Q: The target is pyroglutamyl-peptidase I from the Terrabacteria group: MAPGEREGRGGLWPTPLPLTGTKGKRHPGAAGEREGWEGPEIWNTGSMKILVTAFDAFGGESINPTERALQQLPDRIGDAELIKLVIPTKFGESLRRAIEAAEGSAVDAIVCLGQAGGRAHITPERVAINVMDADIPDNAGYQPVDVPVVEGGPAAYFSTLLVKEMVAAMEDSPARLSNTAGTFVCNQLLYGLLHHFAATRVRAGFVHVPFITEQEKTDKPMMELAEIVEGIKRALWAVQAS

The starting minibinder is: MRDAEFTPEQNAVFQEILSDGIAEARRLGNDEAVEQLEQLKAAGLKSAKALADVGGVANHFPLDDVDLTRLFR

Predicted structure:
């Protein structure tokens, strides 16, 4: 994997969240002293735009928790405007629509939401891999097996969002970092976005959520929709603060 | 996808990652996780699919010590 070394090392485990919640968005010493400094006040020099996507229902389900969660998100988180889009659960088309929306609104970041049934946590994704290998067909009936997302592309891309800070922001929710987005439409979307925006300032990542209690998956972990919405709002605060 | 050609160094790191996950699973007394990780370790890093398989095990049980980012630093 040649180009995707944007993410810091995972080997430094200990401290989940820095003390003040100010991420290292500036280099130490690059801007002078913080306290006692009379430089420009923290005044808004512009607002940030975040594209937030959700998927329609798939795989025989009548609902998708991410579509429901998207409907409950506010239009803004802090200084960031949220641009919301429901995309089809279709290889290729999901990506094309996300790119079109991101470029059309000149967004600064993309946060994709998807359902990962069977997980007990809200899971920001660390990595996307260069393979489509579907256990079920997508909503267009396409079911690729061992097909690259991008022929000749690198084996993986890391999310360009600060995924550890997103997890830390969700401290009151069941949240953890995930090391696979699977090999279905969600992974293809994330890989494709990271590939497309690799040479740009646009950041991209993916957050998987469990089943919601309305889906009545009694033999599987579930979360209340309101709890998922609160977690996602906190993750989006971390994205806008970065 | 190009043949998911991983370097010998990446293969060695993959083996270390799985050893760390196996050690964690043993500490937790999770025999099923140990068995699945041992099978993935023996199969090796032959394609990008192996990353999804390992990550799936780590998400399912779950396991914290499986850190696939070490492959791509």
């Amino acid at each position: 994997m040649a180009p995707g070394e944007r993410e810091g090392r995972g080997g430094l485990w200990p401290t989940p969240l820095p003390l003040t919640g100010t991420k290292g968005k500036r280099h130490p010493g690059a801007a002078g002293e913080r306290e006692g400094w009379e430089g420009p006040e923290i005044w808004n020099t512009g607002s940030m735009k975040i594209l937030v996507t959700a998927f329609d229902a798939f795989g025989g389900e009548s609902i998708n928790p991410t579509e429901r969660a998207l409907q409950q998100l506010p239009d803004r988180i802090g200084d960031a405007e949220l641009i919301k889009l429901v995309i089809p659960t279709k290889f290729g088309e999901s990506l094309r629509r996300a790119i079109e929306a991101a470029e059309g609104s000149a967004v600064d970041a993309i946060v994709c939401l998807g359902q990962a049934g069977g997980r007990a946590h809200i899971t920001p994704e660390r990595v996307a891999i260069n393979v489509m290998d579907a256990d079920i067909p997508d909503n267009a009936g396409y079911q690729p097996v061992d097909v690259p997302v991008v022929e000749g592309g690198p084996a993986a891309y890391f999310s360009t969002l600060l995924v550890k800070e997103m997890v830390a922001a969700m401290e009151d929710s069941p949240a953890r970092l995930s090391n696979t987005a699977g090999t279905f439409v969600c992974n293809q979307l994330l890989y494709g976005l990271l590939h497309h925006f690799a040479a740009t300032r646009v950041r991209a990542g993916f957050v998987h959520v469990p089943f919601i209690t309305e889906q009545e998956k009694t033999d599987k972990p579930m979360m209340e929709l309101a709890e998922i919405v609160e977690g996602i709002k906190r993750a989006l605060w971390a994205v806008q603060a970065s | 996808m190009r043949d998911a050609e991983f370097t010998p160094e990446q293969n060695a790191v993959f083996q270390e990652i799985l050893s760390d996950g196996i050690a964690e699973a043993r500490r937790l007394g999770n025999d099923e996780a140990v068995e699945q990780l041992e099978q993935l370790k023996a199969a090796g890093l032959k394609s990008a699919k192996a990353l999804a398989d390992v990550g799936g095990v780590a998400n399912h049980f779950p396991l914290d010590d499986v850190d696939l980012t070490r492959l791509f630093r």

A: All the structures and effects discussed here are computed, not measured.

Q: What happens with the binder edits M1→K, G55→E and L63→R? M1 grazes target E151, G55 in helix 3 grazes target N179 and T180, and loop residue L63 grazes target R176.

A: Predicted affinity decreases sharply, and the mutant has no reliable placement. Glutamate may crowd the glycine's spot, or arginine may repel target R176. The starting sequence remains the working design.

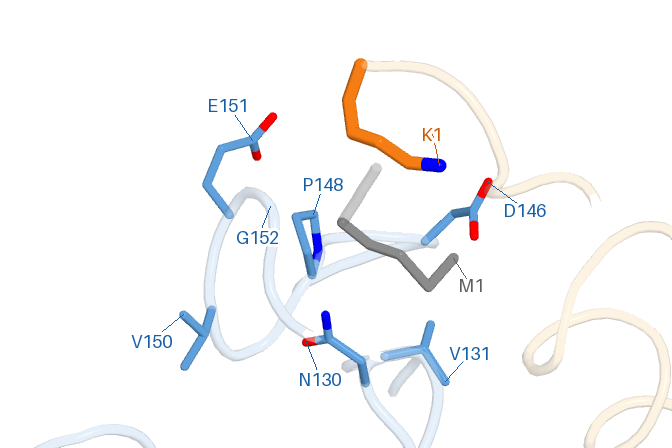
M1→K overlaid on the starting pose near target D146 and E151, with the old side chain gray, the new one orange and target residues blue. Each close-up shows one of several predicted models, with close polar atoms joined by dashes; the text follows the consensus of the predictions, so the two can differ.

Q: What about Q10→E, G55→Y and R73→K? Of these, only G55 reaches the target, lightly, at N179 and T180.

A: This mutant is predicted to bind far more weakly, with no dependable pose. A ring may be too bulky where glycine lies close to the target.

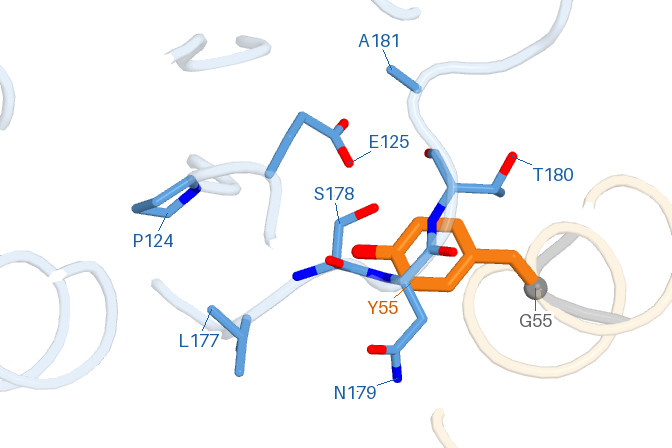
G55→Y overlaid on the starting pose near target S178, N179 and T180.

Q: And R2→P, A52→P and N59→D? R2 brushes target G152. In helix 3, A52 brushes target I129, T180 and T183, while N59 rests against target S178 and hydrogen-bonds to it.

A: Binding is predicted to diminish greatly, and no clear complex emerges. Proline cannot donate a backbone hydrogen bond, so it may disrupt helix 3.

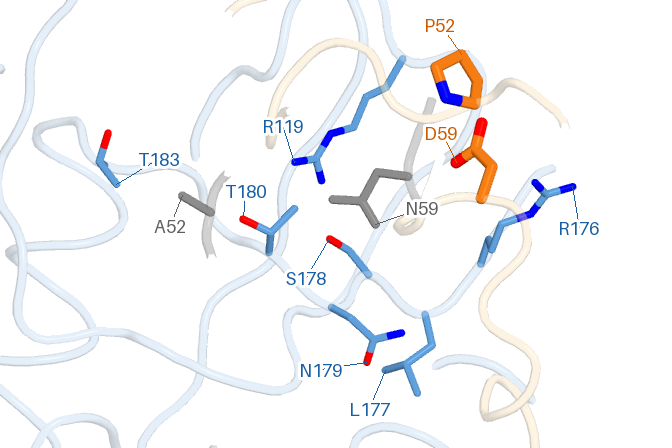
N59→D and A52→P near target R176, S178 and T180.

Q: How do Q10→R, A52→W and R73→E fare? Only A52 has any steady contact, skimming target I129, T180 and T183.

A: Predicted affinity is about the same, so the working design stays. W52 lies against target I129, D133 and T183, R10 grazes target G11, and E73 stays free. But the binder shifts, losing the salt bridge from its K49 to target D133 and the contact of its F72 with target A156. Gains and losses plausibly cancel.

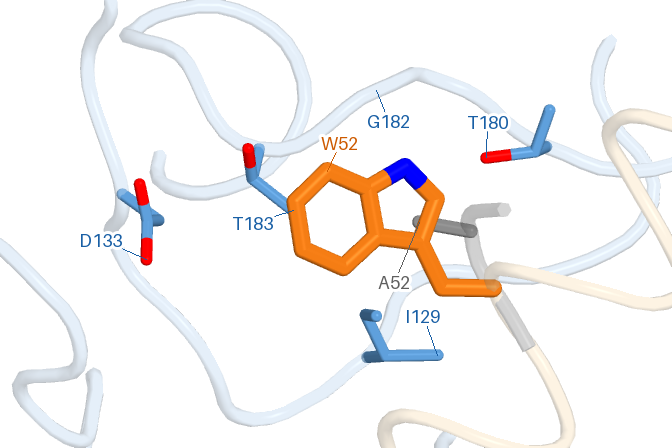
A52→W near target I129, D133 and T183.

Q: What of the loop edits M1→Y, D67→F and L68→F? M1 grazes target E151, L68 grazes target N179, and D67 has no lasting contact.

A: The mutant is predicted to bind more weakly. F68 meets target N179 and binder A48 reaches target V131, but Y1 and F67 find no partner. As the pose shifts, binder P62 and D64 lose target R176, including a salt bridge, and binder T69 leaves target F158. Those losses probably outweigh the gains.

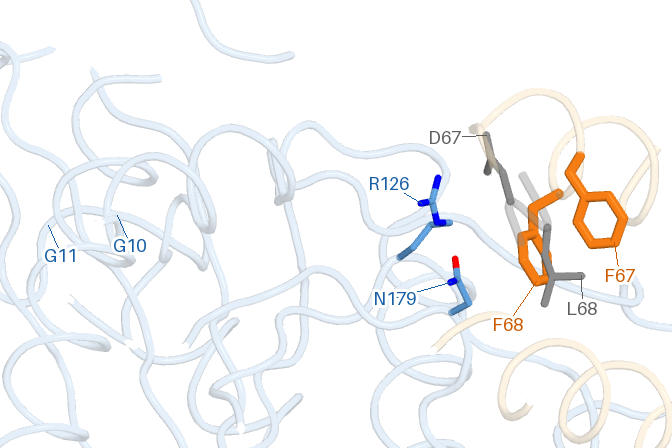
L68→F and D67→F near target R126 and N179.

Q: What follows from A48→L, P62→K and F72→Y? A48 in helix 3 skims target I129 and A155. In the loop, P62 leans on target R176, and F72 on target A156 and F158.

A: Predicted affinity increases greatly, and this becomes the working design. L48 nestles against target N130 and V131. K62 touches target H121 and makes a backbone hydrogen bond to target R176. Y72 spreads across target W13, V127, I129, A156 and F158. Broader burial of nonpolar surface probably helps, though no edit can take the credit alone.

The pose also shifts, bringing binder A52 onto target G182, N59 onto target R119, and R73 near the like-charged target R126. Binder F6 and L51 lose their packing, and K49 its salt bridge.

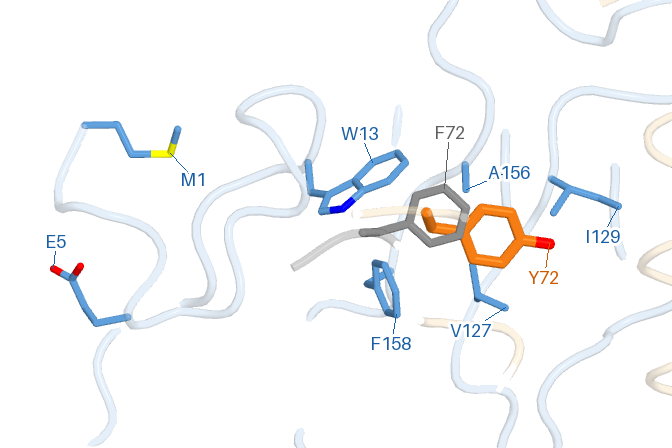
F72→Y among target W13, V127, I129, A156 and F158.

Q: From there, what do N11→K, N59→D and L68→P do? N11 in helix 1 has no steady partner, N59 touches target R119 and hydrogen-bonds to target S178, and L68 rests on target N179.

A: Predicted binding is essentially unchanged, and the edits are not kept. D59 retains the hydrogen bond and adds salt bridges to target R119 and R176. P68 still meets target N179, and K11 stays free. A shift separates binder A52 from target G182 and Y72 from target W13, perhaps offsetting the charge pairing.

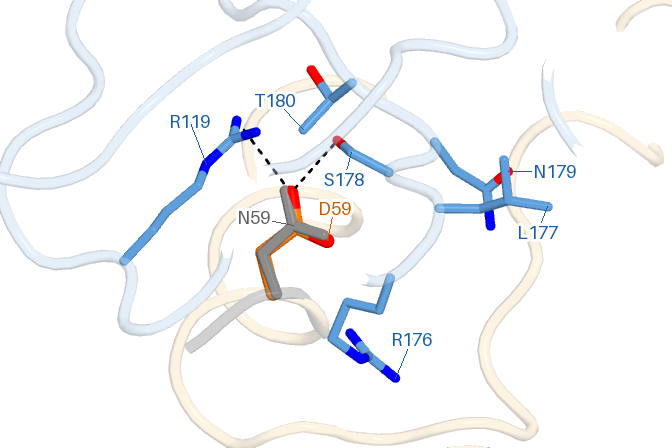
N59→D near target R119, R176 and S178.

Q: And M1→F, K49→N and L63→W? M1 brushes target D146 and A155, K49 in helix 3 lies against target D133, and L63 brushes target R176.

A: A steep decrease in affinity is predicted, with no trustworthy pose. Asparagine gives up lysine's reach and charge beside an aspartate, though the new rings could also be responsible.

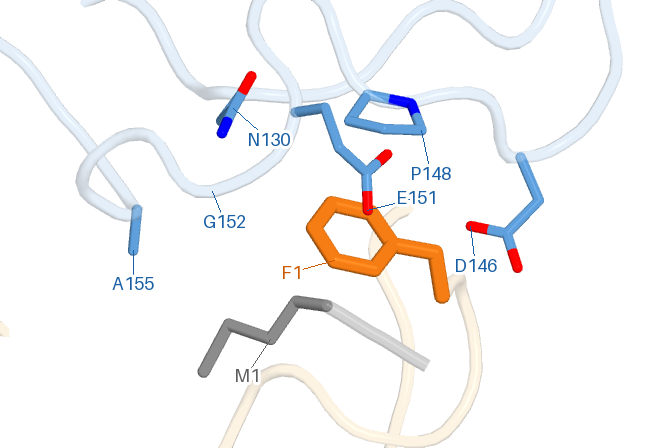
M1→F overlaid on the working design's pose near target D146 and A155.

Q: What about K49→Y, N59→L and D67→R? K49 contacts target D133, N59 contacts target R119 and S178, and D67 grazes target R126.

A: They are predicted to diminish binding severely, leaving the placement uncertain. Leucine cannot make asparagine's side-chain hydrogen bonds, tyrosine removes a favorable charge, and arginine may repel target R126. Any of these could matter.

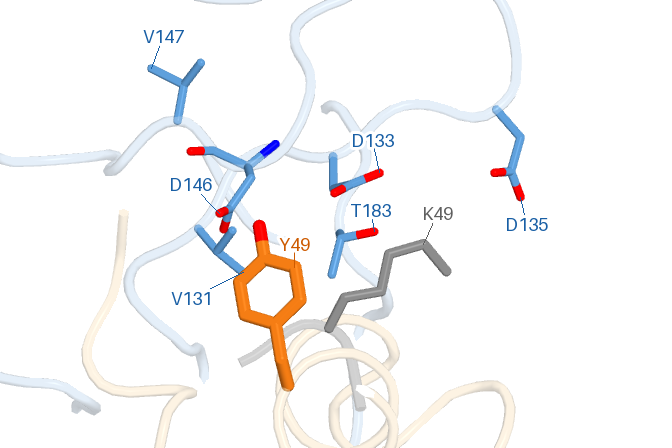
K49→Y overlaid on the working design's pose near target D133 and T183.

Q: How do G55→Y, K62→Y and Y72→I compare? G55 skims target T180, K62 meets target H121 and R176, and Y72 covers the patch around target I129 and F158.

A: The mutant is predicted to bind much more weakly and finds no settled position. Tyrosine may again crowd position 55, and isoleucine probably covers less of the patch than a ring does.

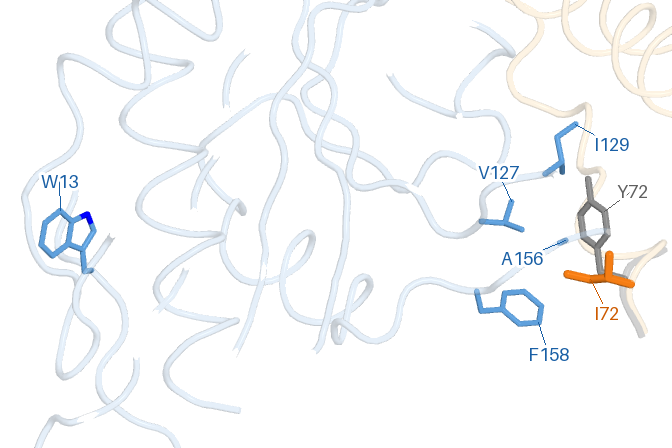
Y72→I near target V127, I129, A156 and F158.

Q: What happens with N11→K, G55→A and N59→D? N11 is free, G55 skims target T180, and N59 touches target R119 and hydrogen-bonds to target S178.

A: This mutant is predicted to bind more tightly and becomes the working design. A55 sits against target N179 and T180. D59 makes a backbone hydrogen bond to target R176 and bonds to target N179, including its backbone. K11 remains free. The pose shifts, costing binder A52 its contact with target G182, K62 its contact with target H121, and D64 its salt bridge to target R176.

Alanine favors helices, and its methyl group may fill a small gap. The same edits at 11 and 59 gave no gain alongside L68→P, so either A55 helps or that proline masked a benefit.

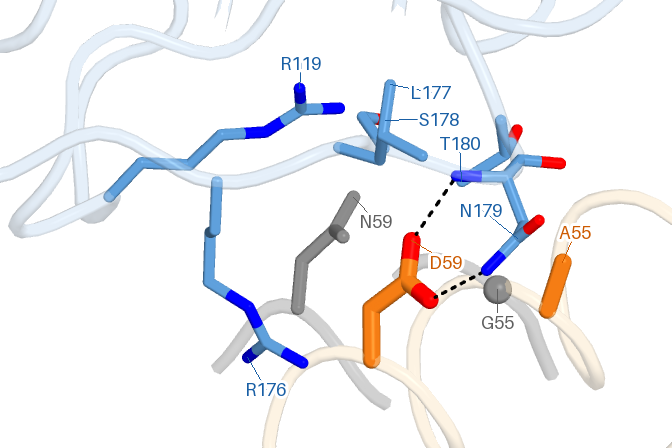
N59→D and G55→A near target R176, N179 and T180.

Q: And S47→H, A52→L and K62→Y? S47 grazes target D146, A52 grazes target I129, T180 and T183, and K62 leans on target R176.

A: Predicted affinity decreases markedly, and no convincing pose forms. Bulk at 52 is a poor explanation, since tryptophan was tolerated in an earlier background. K62→Y is a suspect, having appeared in another much weaker prediction.

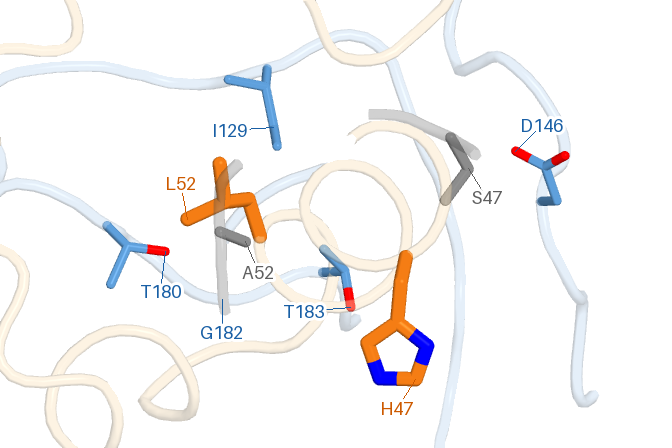
S47→H and A52→L overlaid on the working design's pose near target I129, D146 and T183.

Q: What of R2→K, A55→R and Y72→Q? R2 brushes target D146, A55 sits on target N179 and T180, and Y72 covers target V127, I129, A156 and F158.

A: Binding is predicted to be far weaker, with no reliable arrangement. Arginine may not fit at 55, and polar glutamine seems ill suited to that hydrophobic patch.

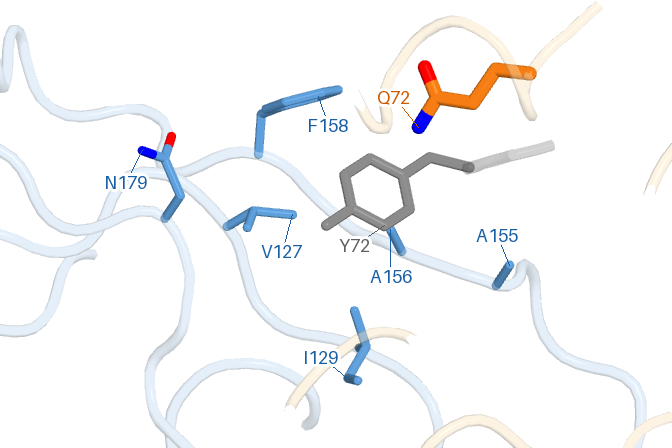
Y72→Q overlaid on the working design's pose near target V127, I129 and F158.

Q: What about M1→P, A52→R and A55→T? M1 grazes target D146, A52 skims target I129, T180 and T183, and A55 rests on target N179 and T180.

A: Here predicted affinity decreases steeply, and the pose is unresolved. Even branched threonine may be too large at 55, though the other edits cannot be ruled out.

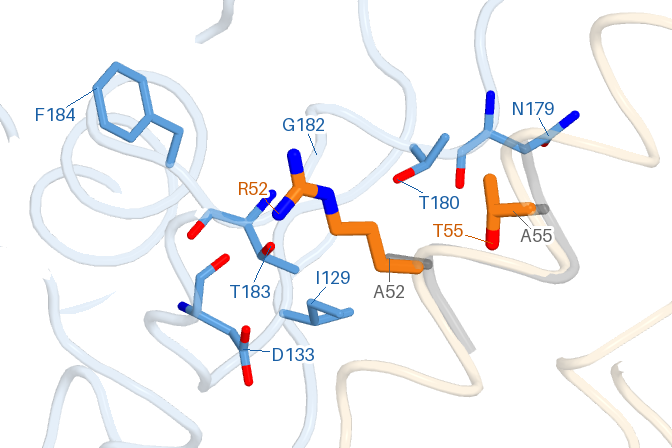
A52→R and A55→T overlaid on the working design's pose near target N179, T180 and T183.

Q: How do R2→Q, K49→Y and D59→L fare? R2 brushes target D146, K49 lies against target D133 and T183, and D59 hydrogen-bonds to target R176 and N179.

A: They are predicted to diminish binding greatly, with no credible complex. Tyrosine at 49 and leucine at 59 again come together, so the lost charge and lost side-chain hydrogen bonding cannot be separated.

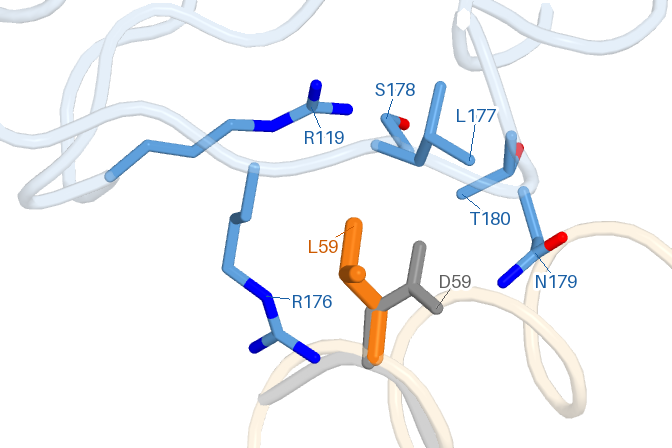
D59→L overlaid on the working design's pose near target R176, S178 and N179.

Q: And M1→Y, K62→R and L71→K? M1 grazes target D146, K62 leans on target R176, and loop residue L71 grazes target A155.

A: The mutant is predicted to bind far more weakly, in a different pose. Y1 gains a backbone hydrogen bond to target D146, K71 has no steady contact, and R62 sits near the like-charged target R176. Repulsion may contribute, but lysine is positive too, so charge alone does not explain it.

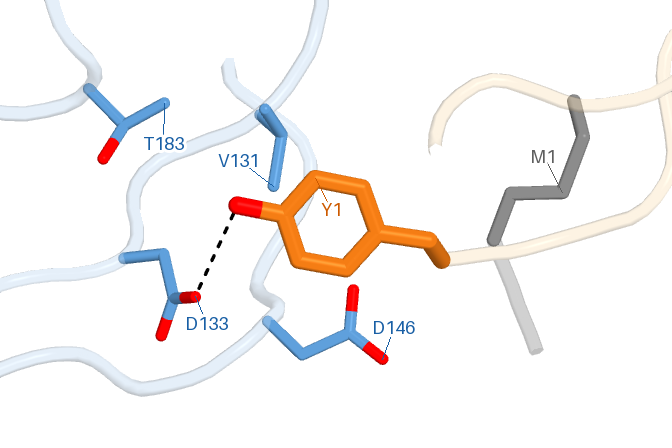
M1→Y near target V131, D133 and D146.

Q: Which design comes out best?

A: The one carrying N11→K, A48→L, G55→A, N59→D, P62→K and F72→Y. It is predicted to bind far more tightly than the start, with a confidently modelled interface.

Its sequence is: MRDAEFTPEQKAVFQEILSDGIAEARRLGNDEAVEQLEQLKAAGLKSLKALADVAGVADHFKLDDVDLTRLYR

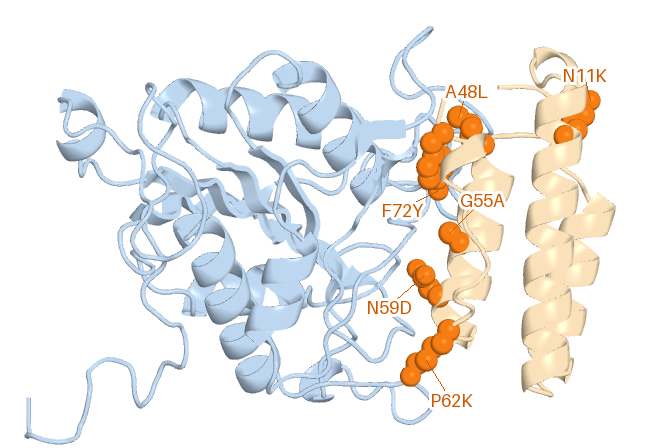
The whole final complex, with the target pale blue, the binder pale orange and side chains that differ from the start as orange spheres.

Q: What does this target want from a binder?

A: The predictions favor an interface carried by helix 3 and the loop after it. They favor leucine at binder position 48 against target N130, V131 and A155, and an aromatic ring at 72 over target V127, I129, A156 and F158, with binder T69 also touching target F158. Position 55 suits a very small side chain against target N179 and T180, and 59 suits a short hydrogen-bonding one near target R176 and N179. Lysine fits at 49, beside target D133 and T183, and at 62, against target R176.

They disfavor anything larger than alanine at 55, leucine at 59, giving up the ring at 72 or the lysines at 49 and 62, and proline within helix 3. Because the edits always came in groups, each of these preferences is an inference.